Q: The most distinctive residue of this site is a tryptophan, the only one in the target, uS15c, a small ribosomal subunit protein. It lies on a helix among leucines, valines and many basic side chains. The binder is a nanobody, a single antibody domain that makes contact largely through three loops, CDR1, CDR2 and CDR3. Both chains are numbered straight through from their first residue.
The target sequence: MIKNLSVRPSLIPREQRGSVESQVCYLTGRIKRLTEHLDLHGRDYSSQRGLWKIVGKRKRLLIYLFKKDRLRYKSLIGQLDMRGPR
The starting nanobody: QVQLVETGGGLVQAGGSLRLSCAASGNIHSLGPMGWFRQAPGKQRELVAAIDLQGDTNYADSVKGRFTISRDNTKGSVYLQMNSLKPEDTAVYYCAAEHPLSLSGEYAYWGRGTQVTVSS

Modelled complex:
Amino acid sequence: MIKNLSVRPSLIPREQRGSVESQVCYLTGRIKRLTEHLDLHGRDYSSQRGLWKIVGKRKRLLIYLFKKDRLRYKSLIGQLDMRGPR
Amino acid sequence: QVQLVETGGGLVQAGGSLRLSCAASGNIHSLGPMGWFRQAPGKQRELVAAIDLQGDTNYADSVKGRFTISRDNTKGSVYLQMNSLKPEDTAVYYCAAEHPLSLSGEYAYWGRGTQVTVSS
Repeated sequence: MIKNLSVRPSLIPREQRGSVESQVCYLTGRIKRLTEHLDLHGRDYSSQRGLWKIVGKRKRLLIYLFKKDRLRYKSLIGQLDMRGPR
Repeated sequence: QVQLVETGGGLVQAGGSLRLSCAASGNIHSLGPMGWFRQAPGKQRELVAAIDLQGDTNYADSVKGRFTISRDNTKGSVYLQMNSLKPEDTAVYYCAAEHPLSLSGEYAYWGRGTQVTVSS
């Protein structure tokens, strides 16, 4: 039986939709891999500094999204199974 | 696995100063933002100061202008300079750290605490 899935909300062009979410997801994967790398290679200070930068960038994007669109923020956090400001 | 150990607590007269240190050991590269919390008897644990990996700080209103948090990311160390201490600053002070993937305010690692007692 084919269900009539009626509605994605129409896209509202205020920014490229999903670009913040996509960047956060990308950075989350980068942080996971880099943290695992540094767990094995603790003297790789170049990678350590890279980790510091991308952790900060991810947090700034999440703060931006929290202020701009609470529903997109909550959806993203649910996808990432994270805890944050509620 | 990371272990956090606080030092520098003690007894001090009102108006005095103390400097708390938090040393990290283990996989210090798994540390994100760090902070100091305190808990007085019969009260909830409260954030005193936090510092992220970029050095940006946040303070409880009750300590602004008196306390300064600082950090050495390479060592995973964090420090709390406490000036102009008051009896109401008496508490156990805890060092804590987020995991890099944690959201703000979700601290994964905790020290055992150090007692700070401010006498009048």
How does the starting design sit on that surface?

A: All structures and binding effects here are computed, not measured. In the model, the binder's Leu53 (CDR2) and framework Asn73 rest on the target's Trp52. CDR1 lies near Leu38, Asp39 and Gly42, and CDR3 reaches from Thr28 and Ile31 to Lys59 and Ile77.

Q: Trial 1 changes Leu103 to Val, in CDR3. What does that do?

A: It is predicted to be neutral, so the starting design remains the working design. Leu103 touches the target's Ile77 and Gly84; the shorter Val keeps only Ile77. Both side chains are greasy, which probably explains the small difference.

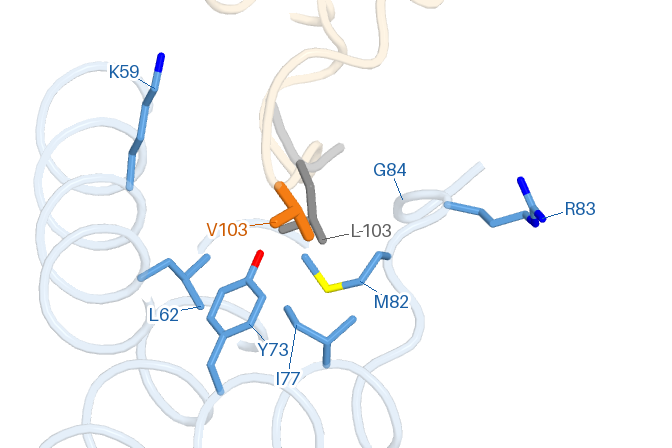
Trial 1, Leu103 (gray) to Val (orange), near Ile77 and Gly84 of the target (blue). Here and below, any dashes link polar atoms that lie close in one sampled model; the discussion ignores those that don't recur across predictions.

Q: Trial 2 changes Asn27 to Lys, in CDR1, facing the target's Asp39. Does the charge matter?

A: The change is predicted to be tolerated, with no real difference in affinity, and it is not kept. Asn27 hydrogen-bonds to Asp39, whereas Lys forms a salt bridge with it and the binder shifts slightly on the surface. Perhaps the new attraction is offset by the cost of stripping water from two charges.

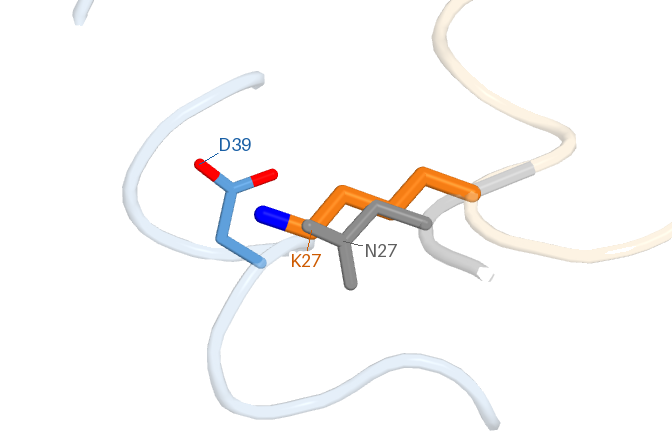
Trial 2, Asn27 to Lys, facing the target's Asp39.

Q: Trial 3 makes two changes, Ser30 to Thr in CDR1 and Pro100 to Val in CDR3. How does the pair fare?

A: Predicted affinity is much higher, and both changes enter the working design. Pro100 makes only marginal contact, but Val100 nestles against the target's Ile31 and Val55, and its backbone hydrogen-bonds to Arg58. Thr30 loses the contact Ser30 had with Thr35. Greasy Val suits greasy neighbours, a likely part of the gain, though the two changes are not separated.

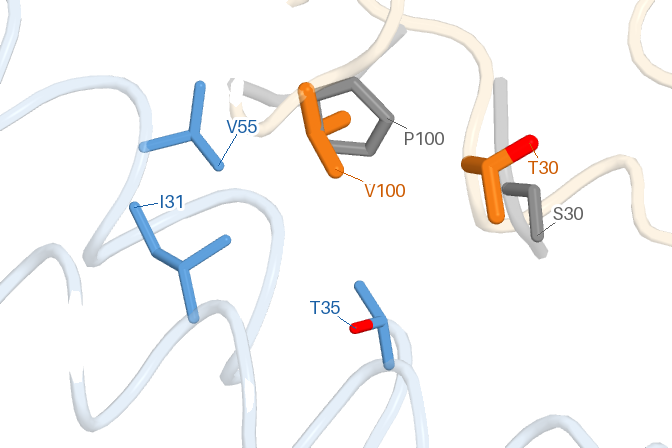
Trial 3, Ser30 to Thr and Pro100 to Val, with the target's Ile31, Thr35 and Val55.

Q: Trial 4 changes Gln54 to Tyr, in CDR2, next to the target's Trp52 and Gly56. Is the larger side chain accepted?

A: No, it is predicted to be strongly deleterious, and Gln54 stays. Gln54 hydrogen-bonds to the backbone of Trp52 and lies against Gly56. Tyr keeps both contacts and adds bonds to the backbones of Lys53 and Gly56, yet the whole binder moves. The contacts alone do not explain the loss; the bulk of the ring may be what forces the shift.

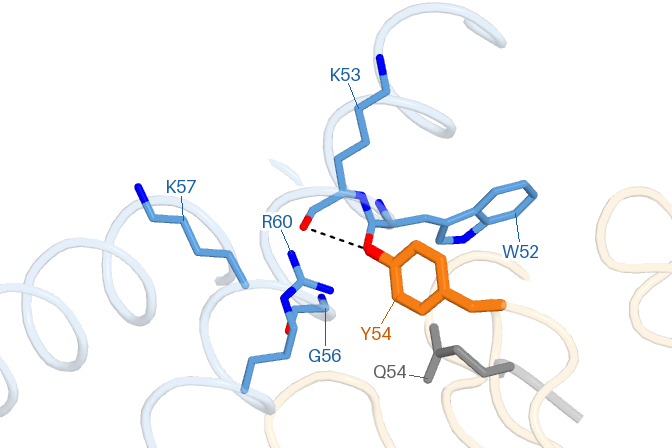
Trial 4, Gln54 to Tyr, around the target's Trp52, Lys53 and Gly56.

Q: Trial 5 returns to Asn27 and changes it to Trp. What happens beside Asp39?

A: Nothing much: the change is predicted to be neutral and is not carried forward. Asn27 is only just within reach of Asp39 in this working design, and Trp covers it more fully. Elsewhere, Val100 loses its contact with the target's Ile31, which may cancel any benefit.

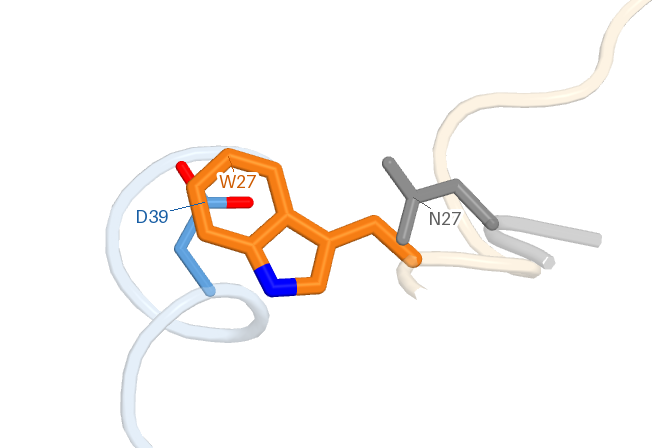
Trial 5, Asn27 to Trp, over the target's Asp39.

Q: Trial 6 changes Leu101 to Arg, in CDR3, where Leu lies against the target's Ile31 and Lys32. Can a charged side chain replace it?

A: Predicted affinity is lower, so Leu101 stays. Arg reaches Lys32, Thr35 and Pro85 but gives up Ile31, and neighbouring Val100 loses Ile31 too. A likely reason is charge: Arg brings a positive group to a patch that already holds Lys32.

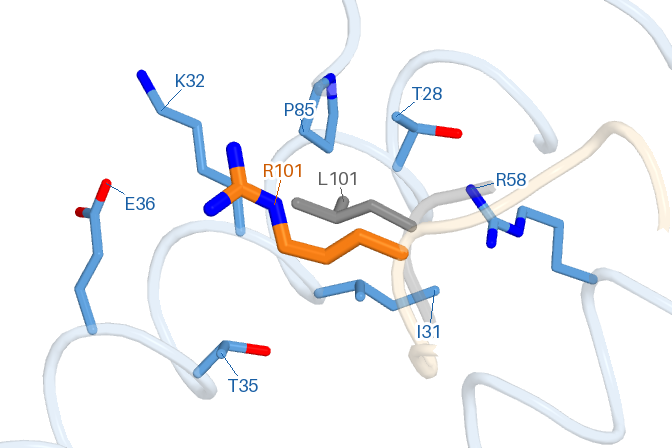
Trial 6, Leu101 to Arg, among the target's Ile31, Lys32, Thr35 and Pro85.

Q: Trial 7 changes Ser102 to Asp and Ser104 to Arg, both in CDR3. Do the new charges find partners?

A: One does, but the pair is predicted to be neutral and the working design is unchanged. Arg104 forms a salt bridge with the target's Asp81, where Ser104 has a backbone hydrogen bond, and also touches Ile77. Asp102 comes only loosely near Arg58 and Arg86. The salt bridge may simply replace what the backbone bond already supplies.

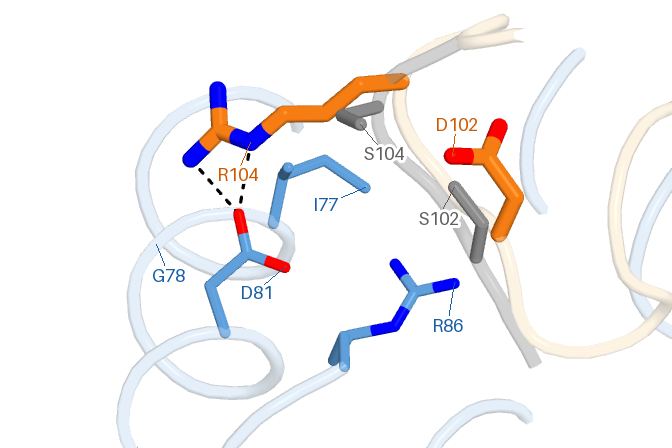
Trial 7, Ser102 to Asp and Ser104 to Arg, near the target's Ile77, Asp81 and Arg86.

Q: Trial 8 changes Leu101 to Phe and Leu103 to Ile. Does another greasy pair serve as well?

A: It does not; the pair is predicted to be damaging and is dropped. Phe101 trades Ile31 for Thr28 while still touching Lys32. Ile103 keeps Ile77 and Leu80 and gains Leu62, but loses Arg58 and a backbone hydrogen bond to Asp81. All four side chains are greasy, so shape may matter here, and the trial cannot say which change costs more.

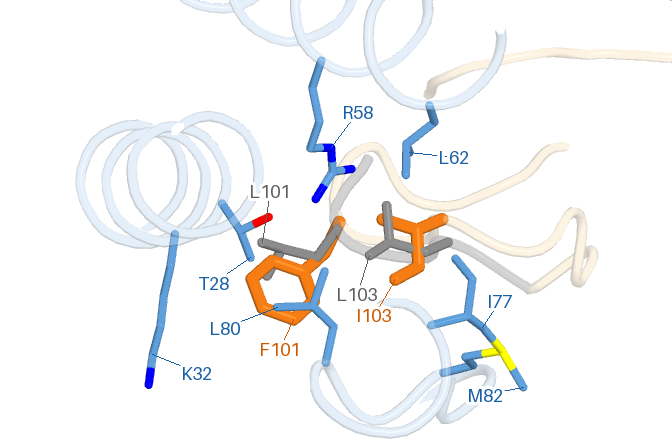
Trial 8, Leu101 to Phe and Leu103 to Ile, with the target's Thr28, Lys32, Leu62, Ile77 and Leu80.

Q: Trial 9 changes Leu103 to Val again, now with Thr30 and Val100 in place. Is the result different this time?

A: Yes, predicted affinity is higher, and Val103 joins the working design. It touches the target's Arg58, Ile77 and Leu80 as Leu did, and adds Leu62, while the backbone bond to Asp81 disappears. Ser102 gains a backbone bond to Arg58. This mixed exchange does not clearly account for the gain.

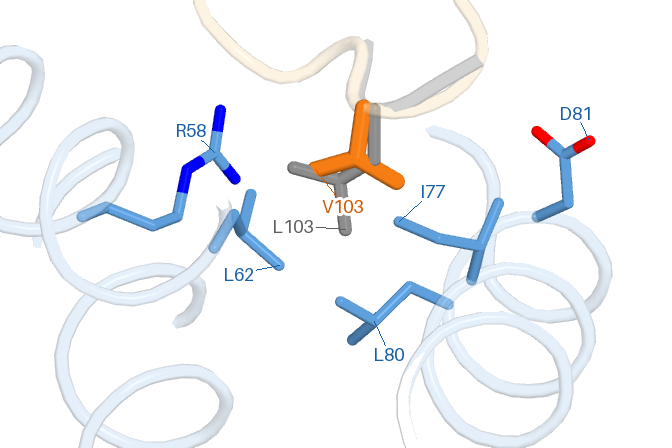
Trial 9, Leu103 to Val, among the target's Arg58, Leu62, Ile77 and Leu80.

Q: Trial 10 changes Leu53 to Phe in CDR2 and Leu101 to Tyr in CDR3. Are two aromatic rings useful here?

A: Together they are predicted to be deleterious, and both leucines remain. Phe53 still meets the target's Trp52 but loses Val55. Tyr101 keeps Ile31, Lys32 and the backbone bond to Arg58, swapping Pro85 for Thr35. The binder shifts, and Glu98 replaces Asp52 as the salt-bridge partner of Lys59. The larger rings may not fit the original placement, but neither can be blamed alone.

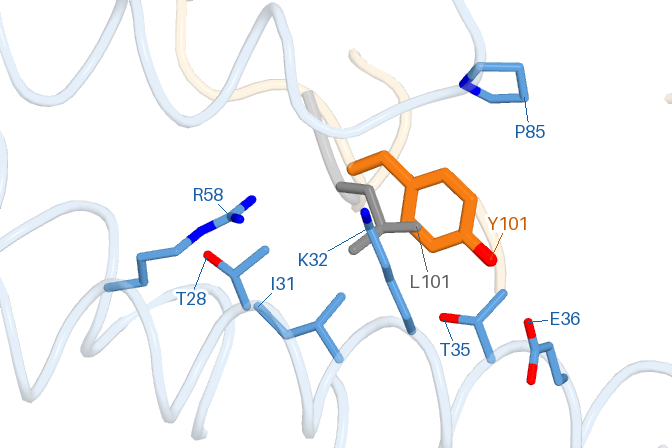
Trial 10, showing Leu101 to Tyr, near the target's Ile31, Lys32, Thr35 and Arg58.

Q: Trial 11 changes Leu53 to Thr, on its own. Does a more polar side chain hold up against Trp52?

A: It is predicted to be tolerated, neither gain nor loss, and Leu53 stays. Thr remains against Trp52 and hydrogen-bonds to its backbone, but no longer reaches Val55. The new polar contact plausibly makes up for the lost greasy one.

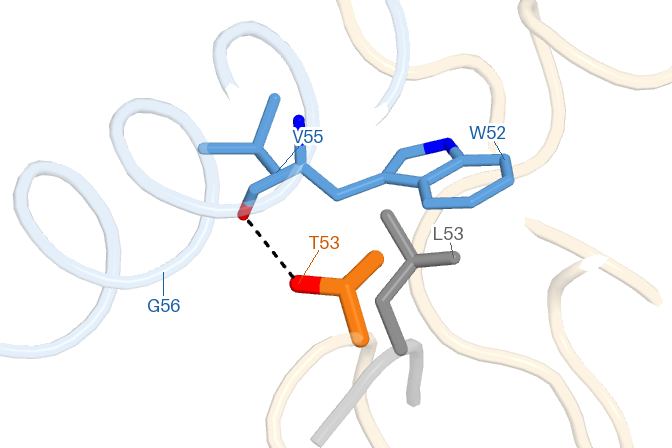
Trial 11, Leu53 to Thr, at the target's Trp52 and Val55.

Q: Trial 12 changes His29 to Trp in CDR1 and Tyr107 to Met in CDR3. What do they bring?

A: The pair is predicted to be advantageous, a plain gain, and both changes are carried forward. His29 hydrogen-bonds to Asp39 and the backbone of Thr35, and touches Thr35 and Leu38. Trp29 gives up those bonds but covers Thr35, Leu38, Gln48 and Leu51, with a bond to the backbone of Leu38. Its broad, greasy ring probably suits the leucines. Residue 107 has no steady contact either way, though its share remains untested.

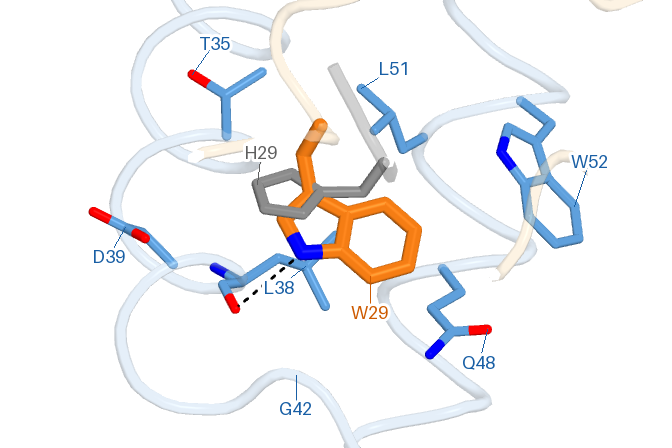
Trial 12, His29 to Trp, over the target's Thr35, Leu38, Gln48 and Leu51.

Q: Trial 13 changes Asn27 to Gly in CDR1 and Asp52 to Gly in CDR2. Can these side chains be spared?

A: Not both at once: a large loss in affinity is predicted, and the working design stands. Asn27 now bonds to the backbone of the target's Thr35 and rests on Asp39; Gly27 can do neither properly. Asp52 forms a salt bridge with Lys59, which Gly52 cannot. Losing both polar anchors likely explains the result, without showing which matters more.

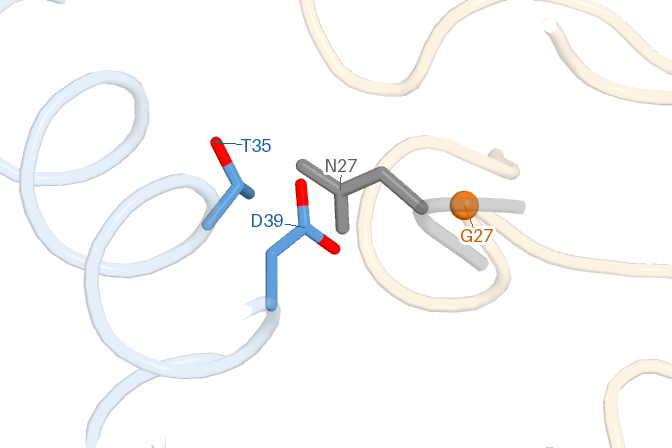
Trial 13, Asn27 to Gly, near the target's Thr35 and Asp39.

Q: Trial 14 changes Trp29 to His and Val103 to Leu, restoring two earlier residues. Does the design suffer?

A: Predicted affinity is lower, and neither change is kept. His29 recovers its hydrogen bonds to Asp39 and the backbone of Thr35 but leaves Gln48 and Leu51. Leu103 touches more of the target than Val does, adding Arg58 and Leu62. Asn27 loses Thr35 and Asp39. Less greasy cover from His may contribute, but the pair leaves that open.

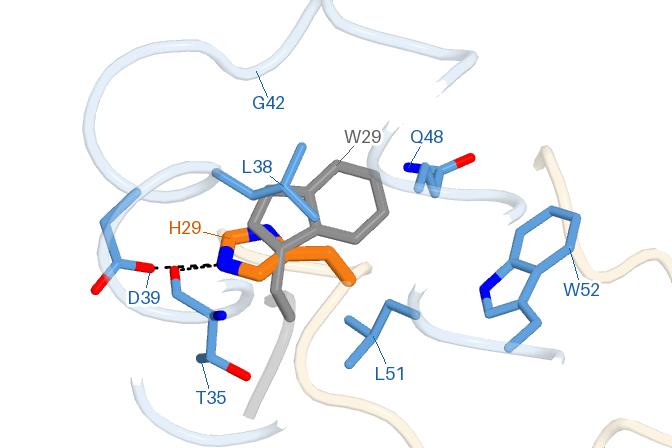
Trial 14, Trp29 to His, with the target's Thr35, Leu38, Asp39, Gln48 and Leu51.

Q: Trial 15 changes Trp29 to Phe and Val100 to Pro. Does a smaller aromatic ring keep the CDR1 contacts?

A: It does not, and the pair is predicted to be strongly damaging, so it is set aside. The binder moves: Phe29 lands by the target's Gly42, Arg43 and Tyr45, while Pro100 leaves Ile31 and Val55 for Leu51 and Trp52. The salt bridge from Asp52 to Lys59 breaks. Phe's smaller ring may anchor CDR1 less well, but Pro100 could equally be responsible.

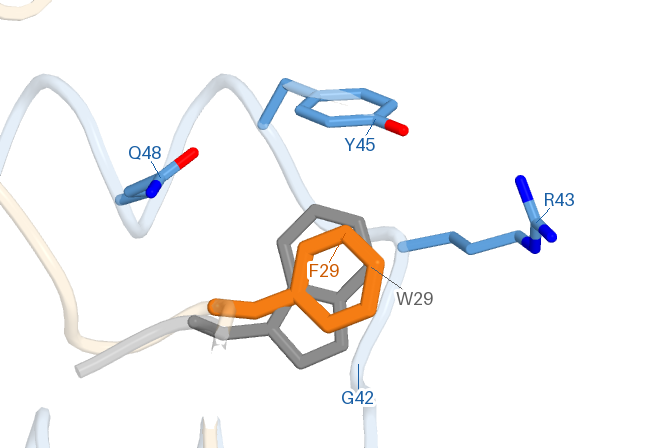
Trial 15, Trp29 to Phe, near the target's Gly42, Arg43, Tyr45 and Gln48, with the old binder laid onto the new pose.

Q: Trial 16 changes Ser102 to Asn and Val103 to Lys. How does the CDR3 tip respond?

A: Badly: the pair is predicted to bring a large loss, and the working design is unchanged. Val103 sits against the target's Ile77 and Leu80. Lys103 drops both contacts for a hydrogen bond to the backbone of Leu80, while Asn102 gains a backbone-to-backbone bond with Arg83. Placing a charge where greasy contact was is a probable cause, though Asn102 is not cleared.

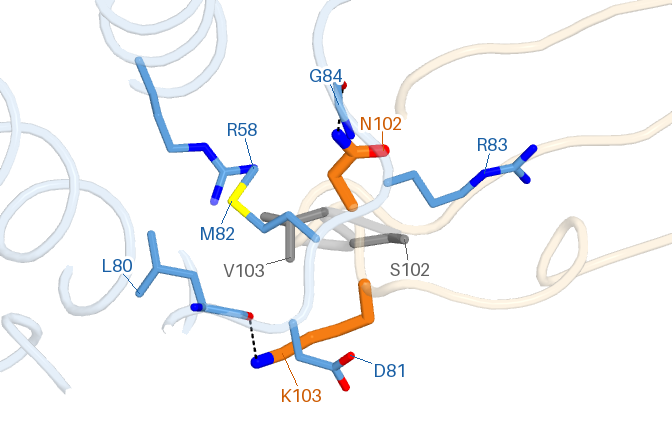
Trial 16, Ser102 to Asn and Val103 to Lys, near the target's Leu80 and Arg83, with the old binder laid onto the new pose.

Q: Trial 17 changes Ser104 to His, near Asp81. Does the extra reach help?

A: The change is predicted to be neutral, and Ser104 stays. Ser has no steady contact in this design; His hydrogen-bonds to Asp81. Meanwhile Asp56 loses its salt bridge with Lys59, and Val103 loses Leu80. Those losses may balance the new bond.

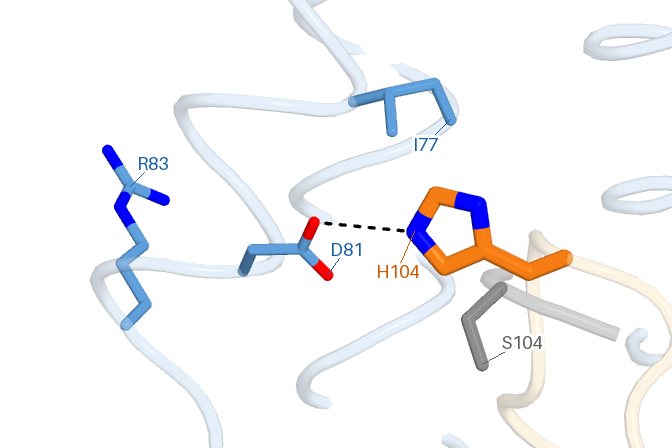
Trial 17, Ser104 to His, beside the target's Asp81.

Q: Trial 18 changes Val103 to Leu, alone. What does the longer side chain do?

A: It is predicted to be deleterious, a plain loss, and Val103 stays. Leu keeps Ile77 and Leu80, adds Arg58 and Leu62, and gains a backbone bond to Asp81. Leu101 loses its own backbone bond to Arg58. More contact with lower predicted affinity is a result these contacts do not explain.

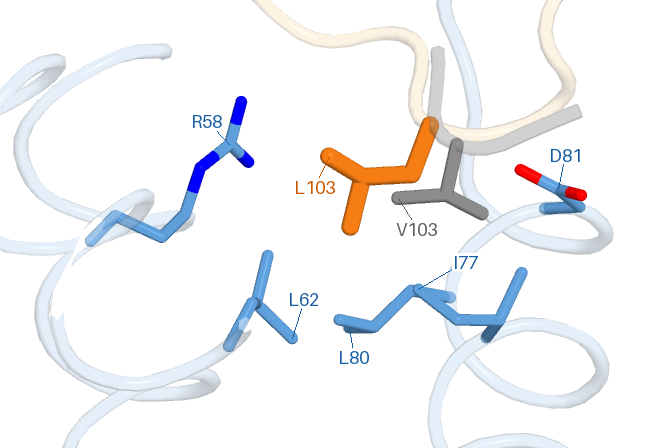
Trial 18, Val103 to Leu, with the target's Arg58, Leu62, Ile77, Leu80 and Asp81.

Q: Trial 19 changes Asn27 to Glu in CDR1 and Leu53 to Val in CDR2. How do they behave?

A: A large loss is predicted, and neither is adopted. Glu27 puts a negative charge close to the target's Asp39 and loses the bond to the backbone of Thr35. Val53 touches Trp52 instead of Val55. Repulsion between the two acids is a likely contributor, but Val53 may share the blame.

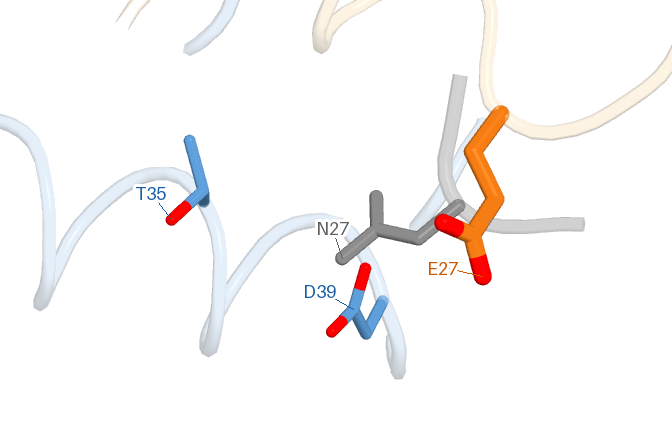
Trial 19, Asn27 to Glu, near the target's Thr35 and Asp39.

Q: Which design is the overall best?

A: The one reached in trial 12, with Thr30, Val100, Val103, Trp29 and Met107. Its predicted affinity is much higher than that of the starting design, and its modelled interface is confident. Whether it really binds is unknown.
The final sequence: QVQLVETGGGLVQAGGSLRLSCAASGNIWTLGPMGWFRQAPGKQRELVAAIDLQGDTNYADSVKGRFTISRDNTKGSVYLQMNSLKPEDTAVYYCAAEHVLSVSGEMAYWGRGTQVTVSS

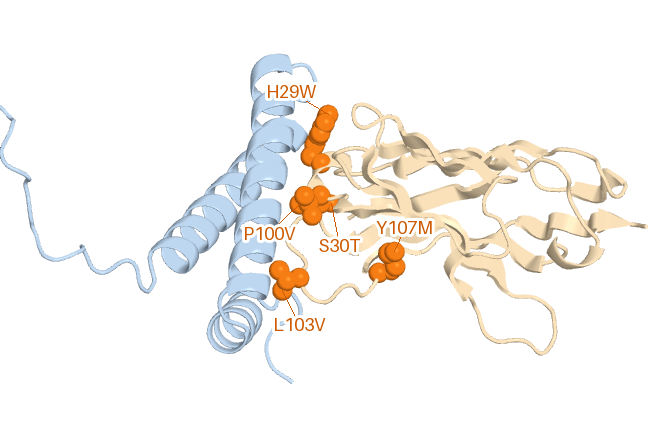
The whole final complex, target pale blue and binder pale orange, with the side chains that differ from the start as orange spheres.

Q: What does this target want from a binder?

A: The predictions favor greasy side chains in CDR3, each of a particular size. Val100 suits Ile31 and Val55, though it arrived with Thr30. Leu101 suits the patch around Thr28, Ile31 and Lys32: Arg alone is worse there, and Phe and Tyr fare poorly in pairs. Val103 suits Ile77 and Leu80; Leu is equal in the starting design but worse later, and Lys does badly in a pair.

In CDR1, the predictions favor a broad Trp29 over Thr35, Leu38, Gln48 and Leu51, with its own share unproven. Asn27 suits Thr35 and Asp39. Lys and Trp are tolerated there in earlier designs, while Gly and Glu appear only in pairs with large losses, so an acid facing Asp39 is best avoided.

In CDR2, Gln54 is best left alone, since Tyr is strongly unfavorable. Leu53 can become Thr without predicted cost. Asp52 and Asp56 offer negative charge to Lys59, and removing Asp52 is risky, though it was tested only alongside Gly27. Position 104 is forgiving: new bonds to Asp81 bring no predicted gain. Above all, added contacts do not guarantee higher predicted affinity, as Tyr54 and Leu103 show.